User: A tyrosine on a helix sits amid the site I want to bind, with strands and loops alongside it. The target is a DUF3219 domain-containing protein from Bacillaceae, and the binder is a nanobody.

Target: MKQNLFINDFKIEAEQIMHQFVEKDGRKVNKLTIDFIVSHEDYHDVTTLLYKNNFDVKVPDSNLSFQAKISNYATSITNLYEENSKGTFHLELQEM

Starting nanobody: QVQLQESGGGLVQAGGSLRLSCAASGSIDSRTIWTWYRQAPGKQREWVATMLFDIGAFYASSVEGRFTLSRDNAKNTVYLQMNSLKPEDTAVYYCNLLQEFKEYWGQGTQVTVSS

Backbone model:
């Protein structure tokens, strides 16, 4: 089931969102693990978003809102020869 | 087409240093994302560090403070300086480049850290 989140007001329809608390410097902070699909048309916008590496994260369905940085990152892009090709982005965002 | 060539791996004692290189052939644009991943035997591939061309780098917590990314634009090369190496850093290190919705991989270079 796809879920919506917003990173710096950029809407992402995630294939999966997993929320957990982790410890940072003795306090509990939010962590989101996010898998989403990026189309050829969205690639430029997504890479522009990643330039910031300081994000306002909102997940309305879970009533979550916090500031985060990237704690993990991965991509998989397998069909590079078609204009409708797609890639999977895996991001882990940890509250600052 | 872009091709990546990794180098600089090897055997080093704990506490030592290595510098990995990833050289790209072909045209590199300003939105290129360079990523190092590593994979130890029997484990899943692990993210190490990412450099967004011109704006900065960010690192996995396990390597932050010990590893540093840098680049040489004249050579289309990204470097991973690995200091204070630990046996847990033993892995094959892979360079990844994402440009214009194309993903490129290097062949991997072995890093072995002995205790």
């Amino acid at each position: 089931m796809k879920q919506n989140l917003f990173i710096n007001d950029f809407k992402i329809e995630a294939e999966q969102i997993m929320h957990q608390f982790v410890e940072k410097d003795g306090r509990k902070v939010n962590k989101l693990t996010i898998d989403f699909i990026v189309s050829h048309e969205d690639y430029h916008d997504v890479t522009t978003l990643l330039y910031k590496n300081n994000f306002d994260v909102k997940v309305p369905d879970s009533n979550l809102s916090f500031q985060a940085k990237i704690s993990n990152y991965a991509t998989s892009i397998t069909n590079l020869y078609e204009e409708n090709s797609k890639g999977t982005f895996h991001l882990e965002l940890q509250e600052m | 087409q872009v091709q990546l060539q990794e180098s600089g791996g090897g055997l080093v004692q704990a506490g030592g240093s290595l510098r990995l290189s990833c050289a790209a052939s072909g045209s590199i644009d300003s939105r290129t994302i360079w990523t190092w991943y590593r994979q130890a035997p029997g484990k899943q591939r692990e993210w190490v560090a990412t450099m967004l061309f011109d704006i900065g780098a960010f690192y996995a917590s396990s390597v932050e403070g010990r590893f540093t990314l840098s680049r040489d634009n004249a050579k289309n090369t990204v470097y991973l300086q690995m200091n204070s190496l630990k046996p847990e850093d033993t892995a094959v290190y892979y360079c990844n480049l994402l440009q214009e919705f194309k993903e490129y991989w290097g062949q991997g270079t072995q890093v072995t850290v002995s205790s």

How do they meet?

Expert: That tyrosine, target Y43, meets L98 and F101 of the nanobody's CDR3 loop. CDR1 and CDR2 lie against target helix residues H44, T47 and Y51, while the framework covers the target's strand from S71 to A74. Numbering is sequential along each chain, not an antibody scheme. All structures and binding changes here are computed, not measured.

User: Can you tell me whether T50→L with F58→I improves or worsens binding?

Expert: The pair improves predicted binding and becomes the current lead. In CDR2, leucine rests against target Y73, which threonine only grazes, and isoleucine keeps target I70 while adding N53. Nanobody T35 also reaches Y73. Covering that ring may help, but neither swap is tested alone.

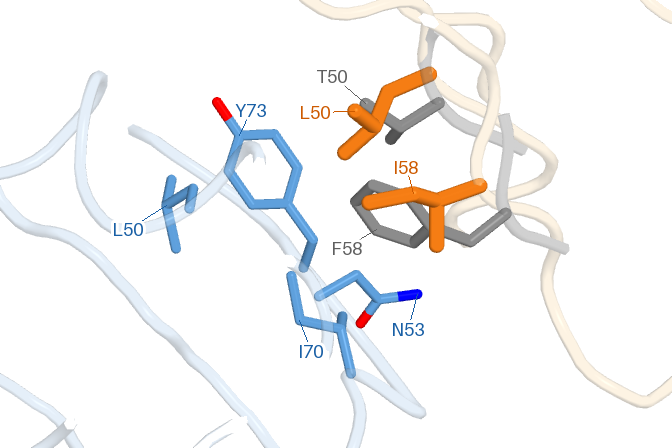
T50→L and F58→I near target L50, N53, I70 and Y73, with old side chains gray, new ones orange and target residues blue. Only one of the repeated predictions is pictured each time, with dashes for its possible hydrogen bonds; the text counts only contacts that most of the models share.

User: Do L98→F, E100→D and F101→P compromise recognition?

Expert: Yes, predicted recognition suffers badly. In the current lead, nanobody F101 nestles among target V38, S39, H40, Y43, I77, S85 and K86. This CDR3 variant cannot be placed reliably, so there are no new contacts to compare.

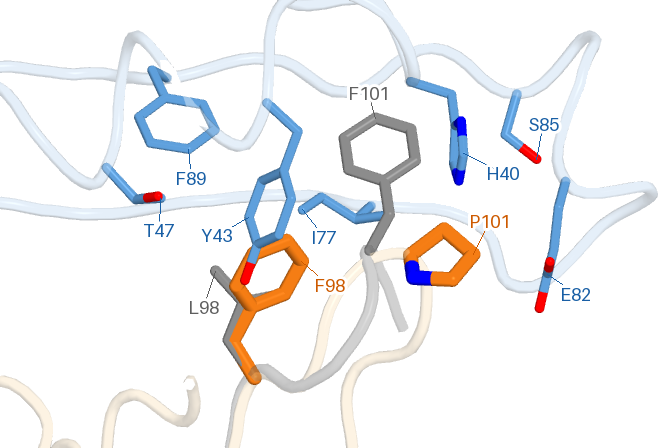
F101→P and L98→F laid onto the earlier pose, near target H40, Y43, I77 and F89.

User: Do I55→T, I58→V and L98→F favour binding or disfavour it?

Expert: They disfavour it in the model. The smaller CDR2 residues keep their partners, and F98 adds target T75 and F89. However, nanobody Y37 leaves target A74, and nanobody E103 loses its hydrogen bond to the target's I77 backbone. The larger ring may be displacing its neighbours.

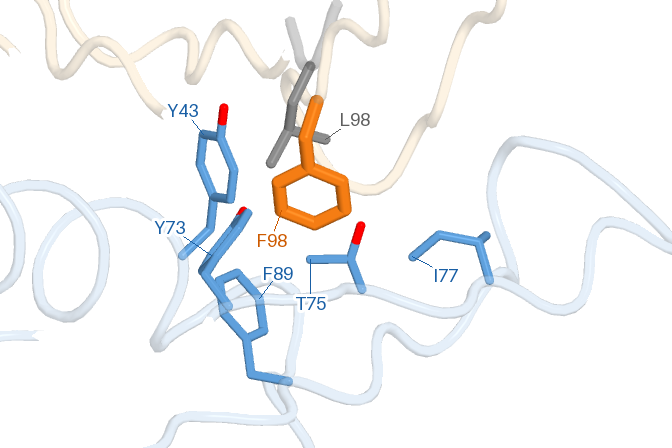
L98→F near target Y43, T75, I77 and F89.

User: Does F101→S improve or worsen binding?

Expert: It worsens predicted binding. Serine only brushes target H40, I77, L80 and S85, probably leaving the phenylalanine's pocket largely empty.

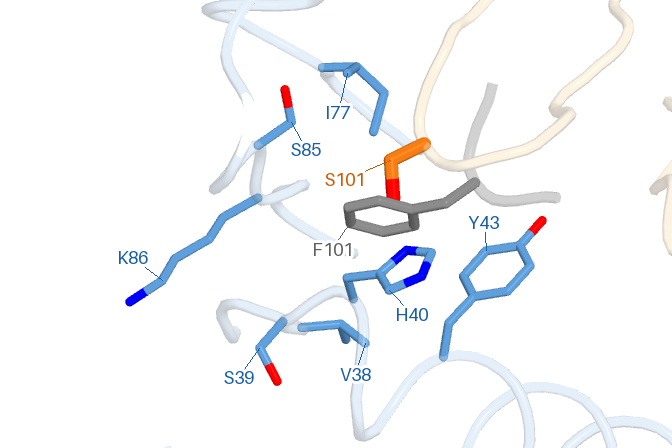
F101→S near target V38, H40, Y43 and I77.

User: Does T35→Y compromise recognition?

Expert: Yes, severely, according to the prediction. This CDR1 threonine sits against target Y73, and with tyrosine no dependable binding arrangement emerges. There may be no room for another ring.

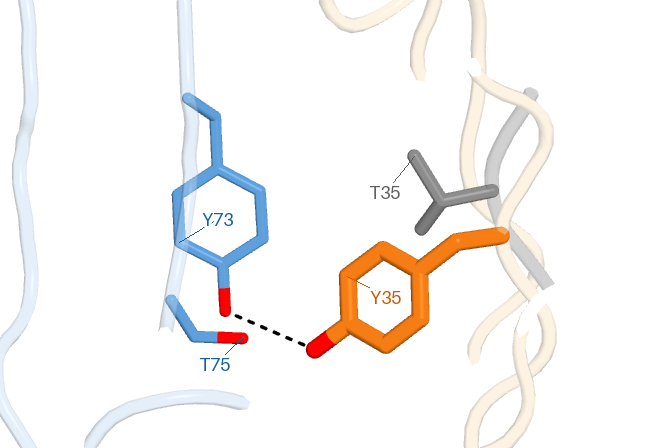
T35→Y near target Y73 and T75.

User: Does K102→R favour binding or disfavour it?

Expert: Neither, it seems from the model, so the current lead stays. Both long, positive side chains lie against target N79 from CDR3, which fits a neutral swap.

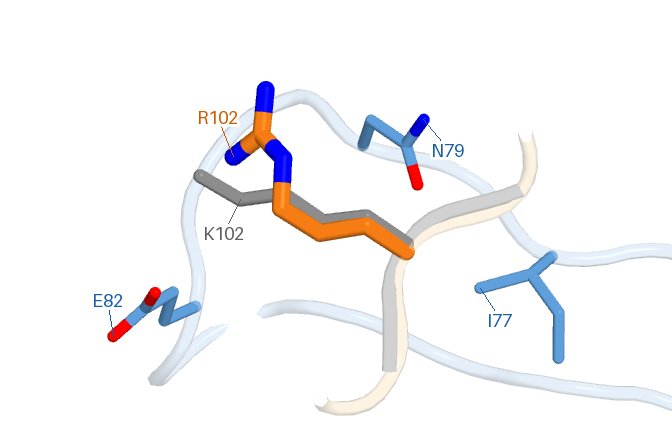
K102→R near target I77, N79 and E82.

User: Can you tell me whether L52→W improves or worsens binding?

Expert: It improves predicted binding, and this design becomes the current lead. Both CDR2 residues contact target L50 and Y51, but tryptophan's broad ring plausibly covers that hydrophobic patch more fully. Nanobody F101 also picks up target G87.

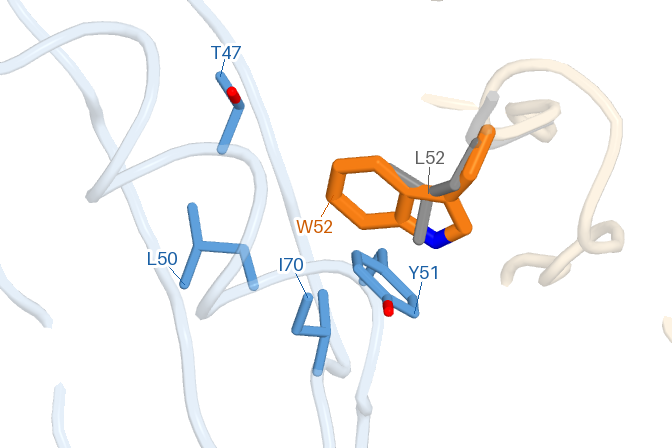
L52→W near target T47, L50, Y51 and I70.

User: Does W52→F with F101→G compromise recognition?

Expert: Yes, the predicted loss is large. F52 still meets target L50 and Y51. Glycine forms a backbone hydrogen bond with target L80 but has no side chain for the pocket. That vacancy is a likely cause, though the swaps come together.

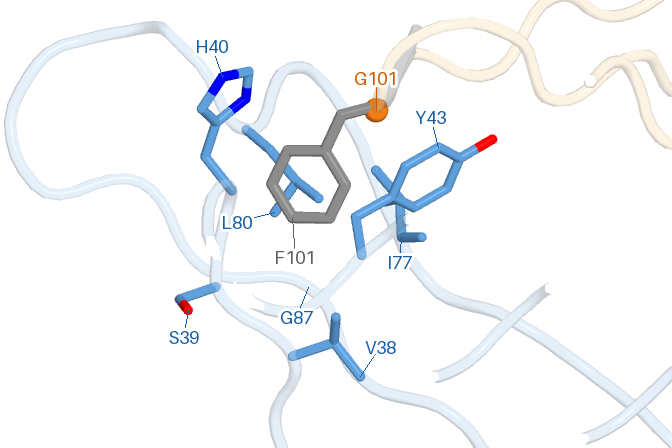
F101→G near target H40, Y43, I77 and L80.

User: Do T32→K, E100→N and K102→R favour binding or disfavour it?

Expert: They favour it in the model, and all three enter the current lead. The contacts explain little. Position 32 in CDR1 has no stable partner either way, N100 skims target H40 as well as Y43, and position 102 trades packing against target L80 for glancing contact with N79 and Y81. The nanobody becomes more positive, but whether that matters is unclear.

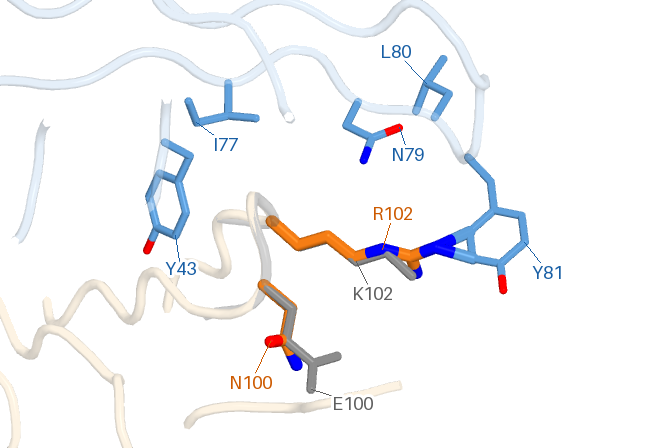
K102→R and E100→N near target Y43, N79, L80 and Y81.

User: Do W52→F, Q99→N and N100→D improve or worsen binding?

Expert: Neither; the prediction looks neutral, and they are not kept. F52 holds target L50 and Y51 but lacks the Y73 contact that tryptophan now makes. The swapped CDR3 residues stay at the fringe of target Y43. A smaller aromatic at 52 seems tolerable in this combination.

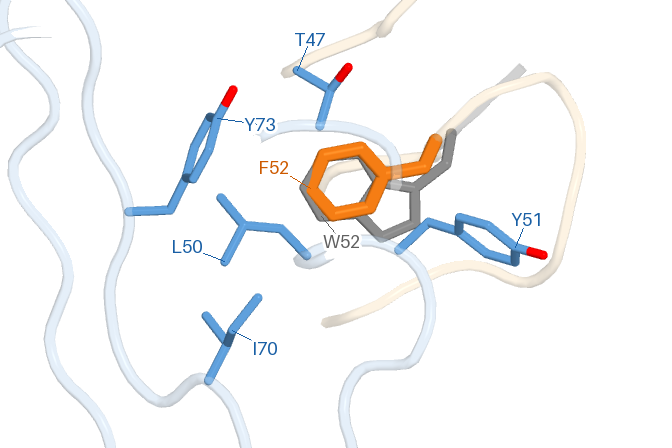
W52→F near target L50, Y51 and Y73.

User: Do F53→M, L98→H and R102→Y compromise recognition?

Expert: Yes, modelled recognition falls sharply, with no trustworthy placement of the nanobody. In the current lead, F53 of CDR2 lies on target T47 and Y51, and L98 on target Y43 and I77. Disturbing both patches may be too much, but no single swap can be blamed.

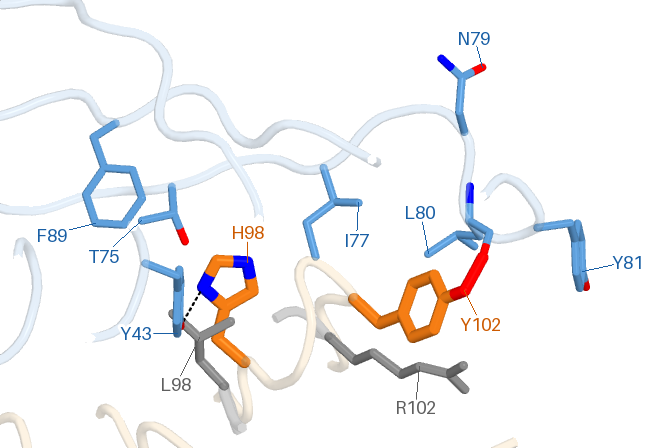
L98→H and R102→Y near target Y43, I77, N79 and Y81.

User: Does F53→Y with F101→L favour binding or disfavour it?

Expert: It is predicted to disfavour it. Y53 hydrogen-bonds to target T47 but leaves Y51, while nanobody R31 loses its hydrogen bonds to target H44, T47 and T48. L101 keeps only part of the pocket, at target S39, H40, Y43 and S85. This design alone cannot separate the effects.

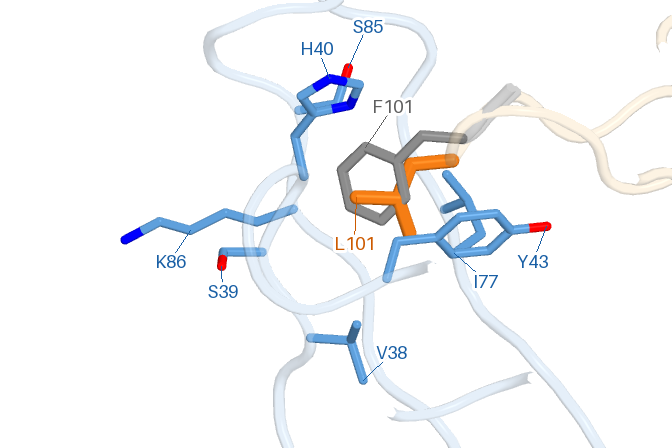
F101→L near target S39, H40, Y43 and S85.

User: Does L50→P with I58→F improve or worsen binding?

Expert: It greatly worsens predicted binding. Proline still touches target Y73, but F58 loses target I70. New hydrogen bonds form to target N72 and Y73, while packing against target V38, S39 and H44 disappears. Proline lacks a backbone NH and may distort the start of CDR2, shifting the interface.

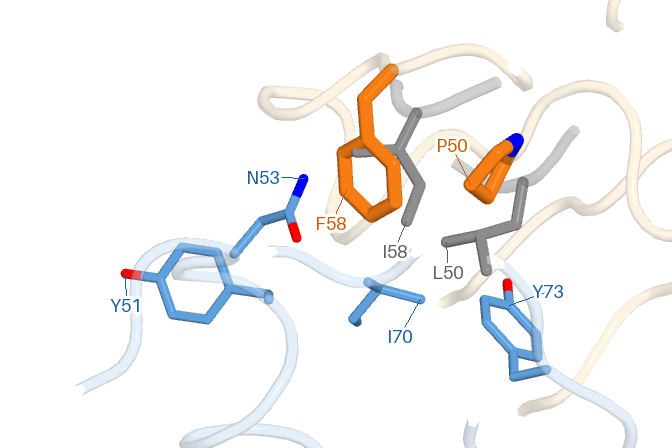
I58→F and L50→P near target Y51, N53, I70 and Y73.

User: Does I33→L compromise recognition?

Expert: Yes, heavily, in the model. Both isomers contact target T47 from CDR1. Nanobody R31 loses its hydrogen bond to T47 and F101 loses target G87, though the CDR3 backbone gains hydrogen bonds to target Y43. These shifts hardly explain so large a drop; isoleucine's branching near the backbone may matter.

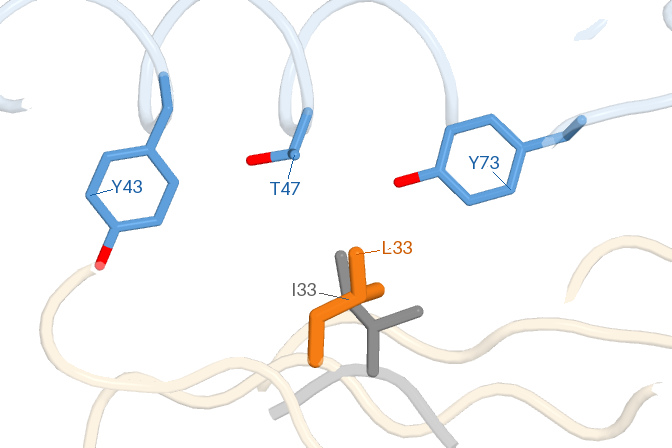
I33→L near target Y43, T47 and Y73.

User: Do T35→A, I58→V and L98→A favour binding or disfavour it?

Expert: They are expected to disfavour it. A35 loses target Y73, V58 loses target I70, and A98 loses target I77 and scarcely reaches Y43. A new hydrogen bond from nanobody Y37 to the target's Y73 backbone apparently cannot repay the lost packing.

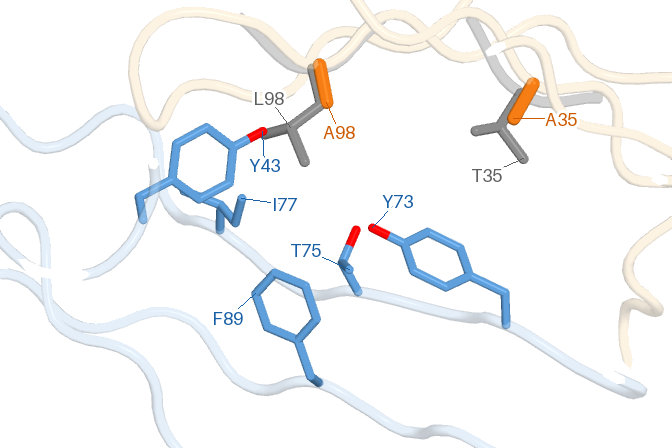
L98→A and T35→A near target Y43, Y73 and I77.

User: Can you tell me whether F101→T improves or worsens binding?

Expert: It makes computed binding far worse. Threonine retains only target Y43, S85 and K86, and is probably too small and polar for the pocket. The drop comes despite nanobody L98 reaching target F89 and R102 forming a salt bridge with target E82.

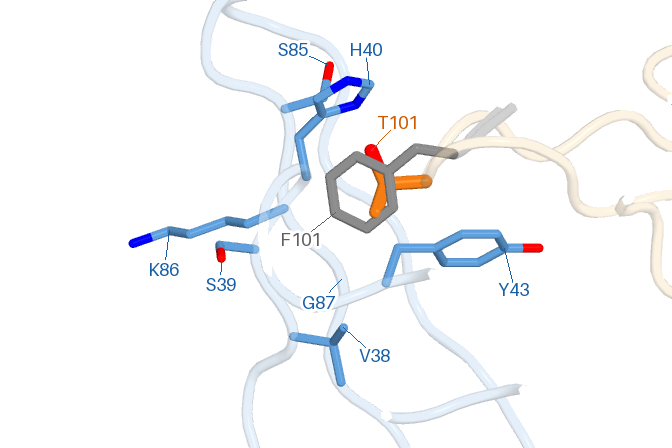
F101→T near target H40, Y43, S85 and K86.

User: Do L50→G, I55→R and L98→N compromise recognition?

Expert: Yes, the prediction is far poorer and offers no credible docking. The swaps replace hydrophobic side chains facing target Y73, Y51, Y43 and I77. Glycine offers no side chain, and burying charged or polar groups is costly, so each could contribute.

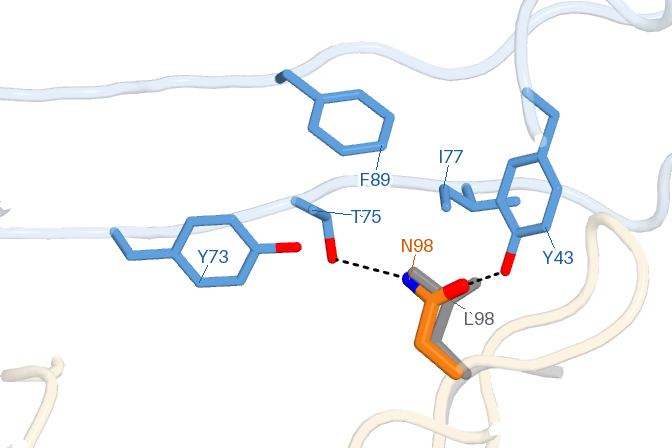
L98→N near target Y43, T75, I77 and F89.

User: Does F53→Q favour binding or disfavour it?

Expert: It strongly disfavours modelled binding. Phenylalanine covers target T47 and Y51, whereas glutamine finds no lasting partner. Despite gains elsewhere, nanobody R31 also loses its hydrogen bonds to target H44, T47 and T48, suggesting that the ring helps seat CDR1 on the helix.

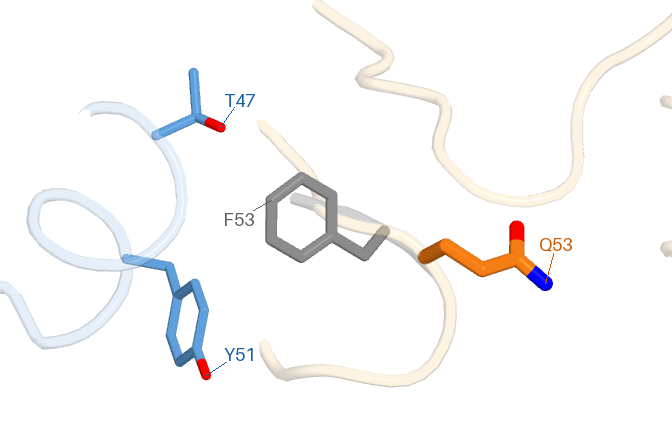
F53→Q near target T47 and Y51.

User: Does F101→L alone improve or worsen binding?

Expert: Neither; predicted binding is about the same, and the current lead keeps F101. Leucine loses target V38 and G87 but holds the rest of the pocket, so hydrophobic bulk appears sufficient without a ring. This points to F53→Y, alone or in combination, as the liability in the earlier pair.

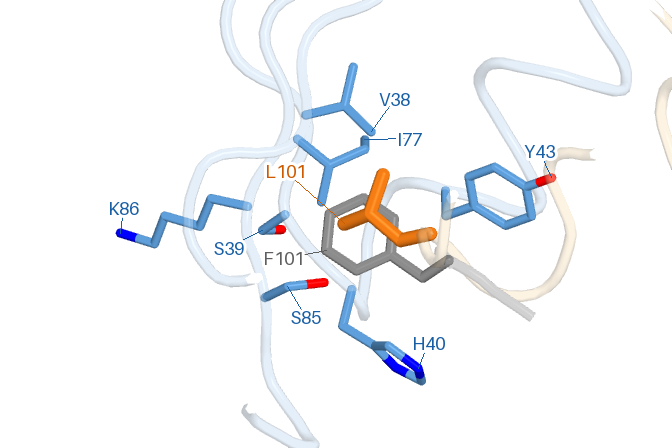
F101→L near target V38, H40, Y43, I77 and K86.

User: Which design is best overall?

Expert: The one carrying T32→K, T50→L, L52→W, F58→I, E100→N and K102→R. Its predicted binding is far better than the starting nanobody's, and its interface is modelled with confidence.

Final nanobody: QVQLQESGGGLVQAGGSLRLSCAASGSIDSRKIWTWYRQAPGKQREWVALMWFDIGAIYASSVEGRFTLSRDNAKNTVYLQMNSLKPEDTAVYYCNLLQNFREYWGQGTQVTVSS

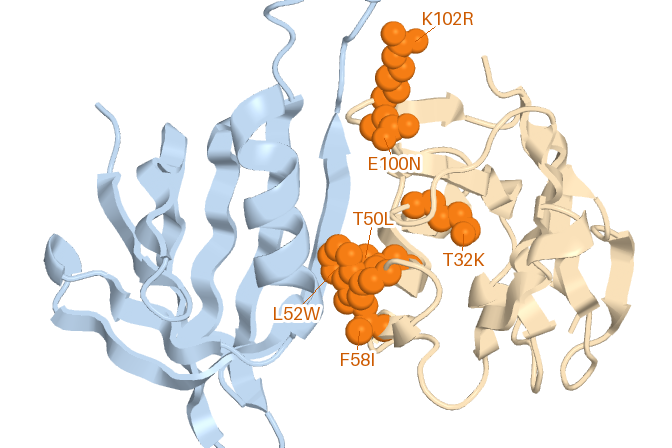
The whole final complex, with the target pale blue, the nanobody pale orange and side chains that differ from the start as orange spheres.

User: What does this target want from a binder?

Expert: The predictions favour well-fitted hydrophobic side chains around the target's tyrosines. Beside target Y43, they favour phenylalanine or leucine at nanobody position 101, with leucine at 98. Along target T47 to Y51, they favour an aromatic at nanobody 52, phenylalanine at 53 and isoleucine at 33, with I55 alongside. Against target Y73 and I70, they favour nanobody T35, L50 and I58. The preferences at 50, 55, 58 and 98 rest only on combined swaps.

Nanobody R31 and E103 supply hydrogen bonds, and Y37 and W47 cover the target's strand, though none of these is varied. Nanobody positions 99, 100 and 102 seem to accept similar polar residues. The predictions argue against small or polar residues at 101, polar groups at 53, a bulky ring at 35, leucine at 33 and probably proline at 50.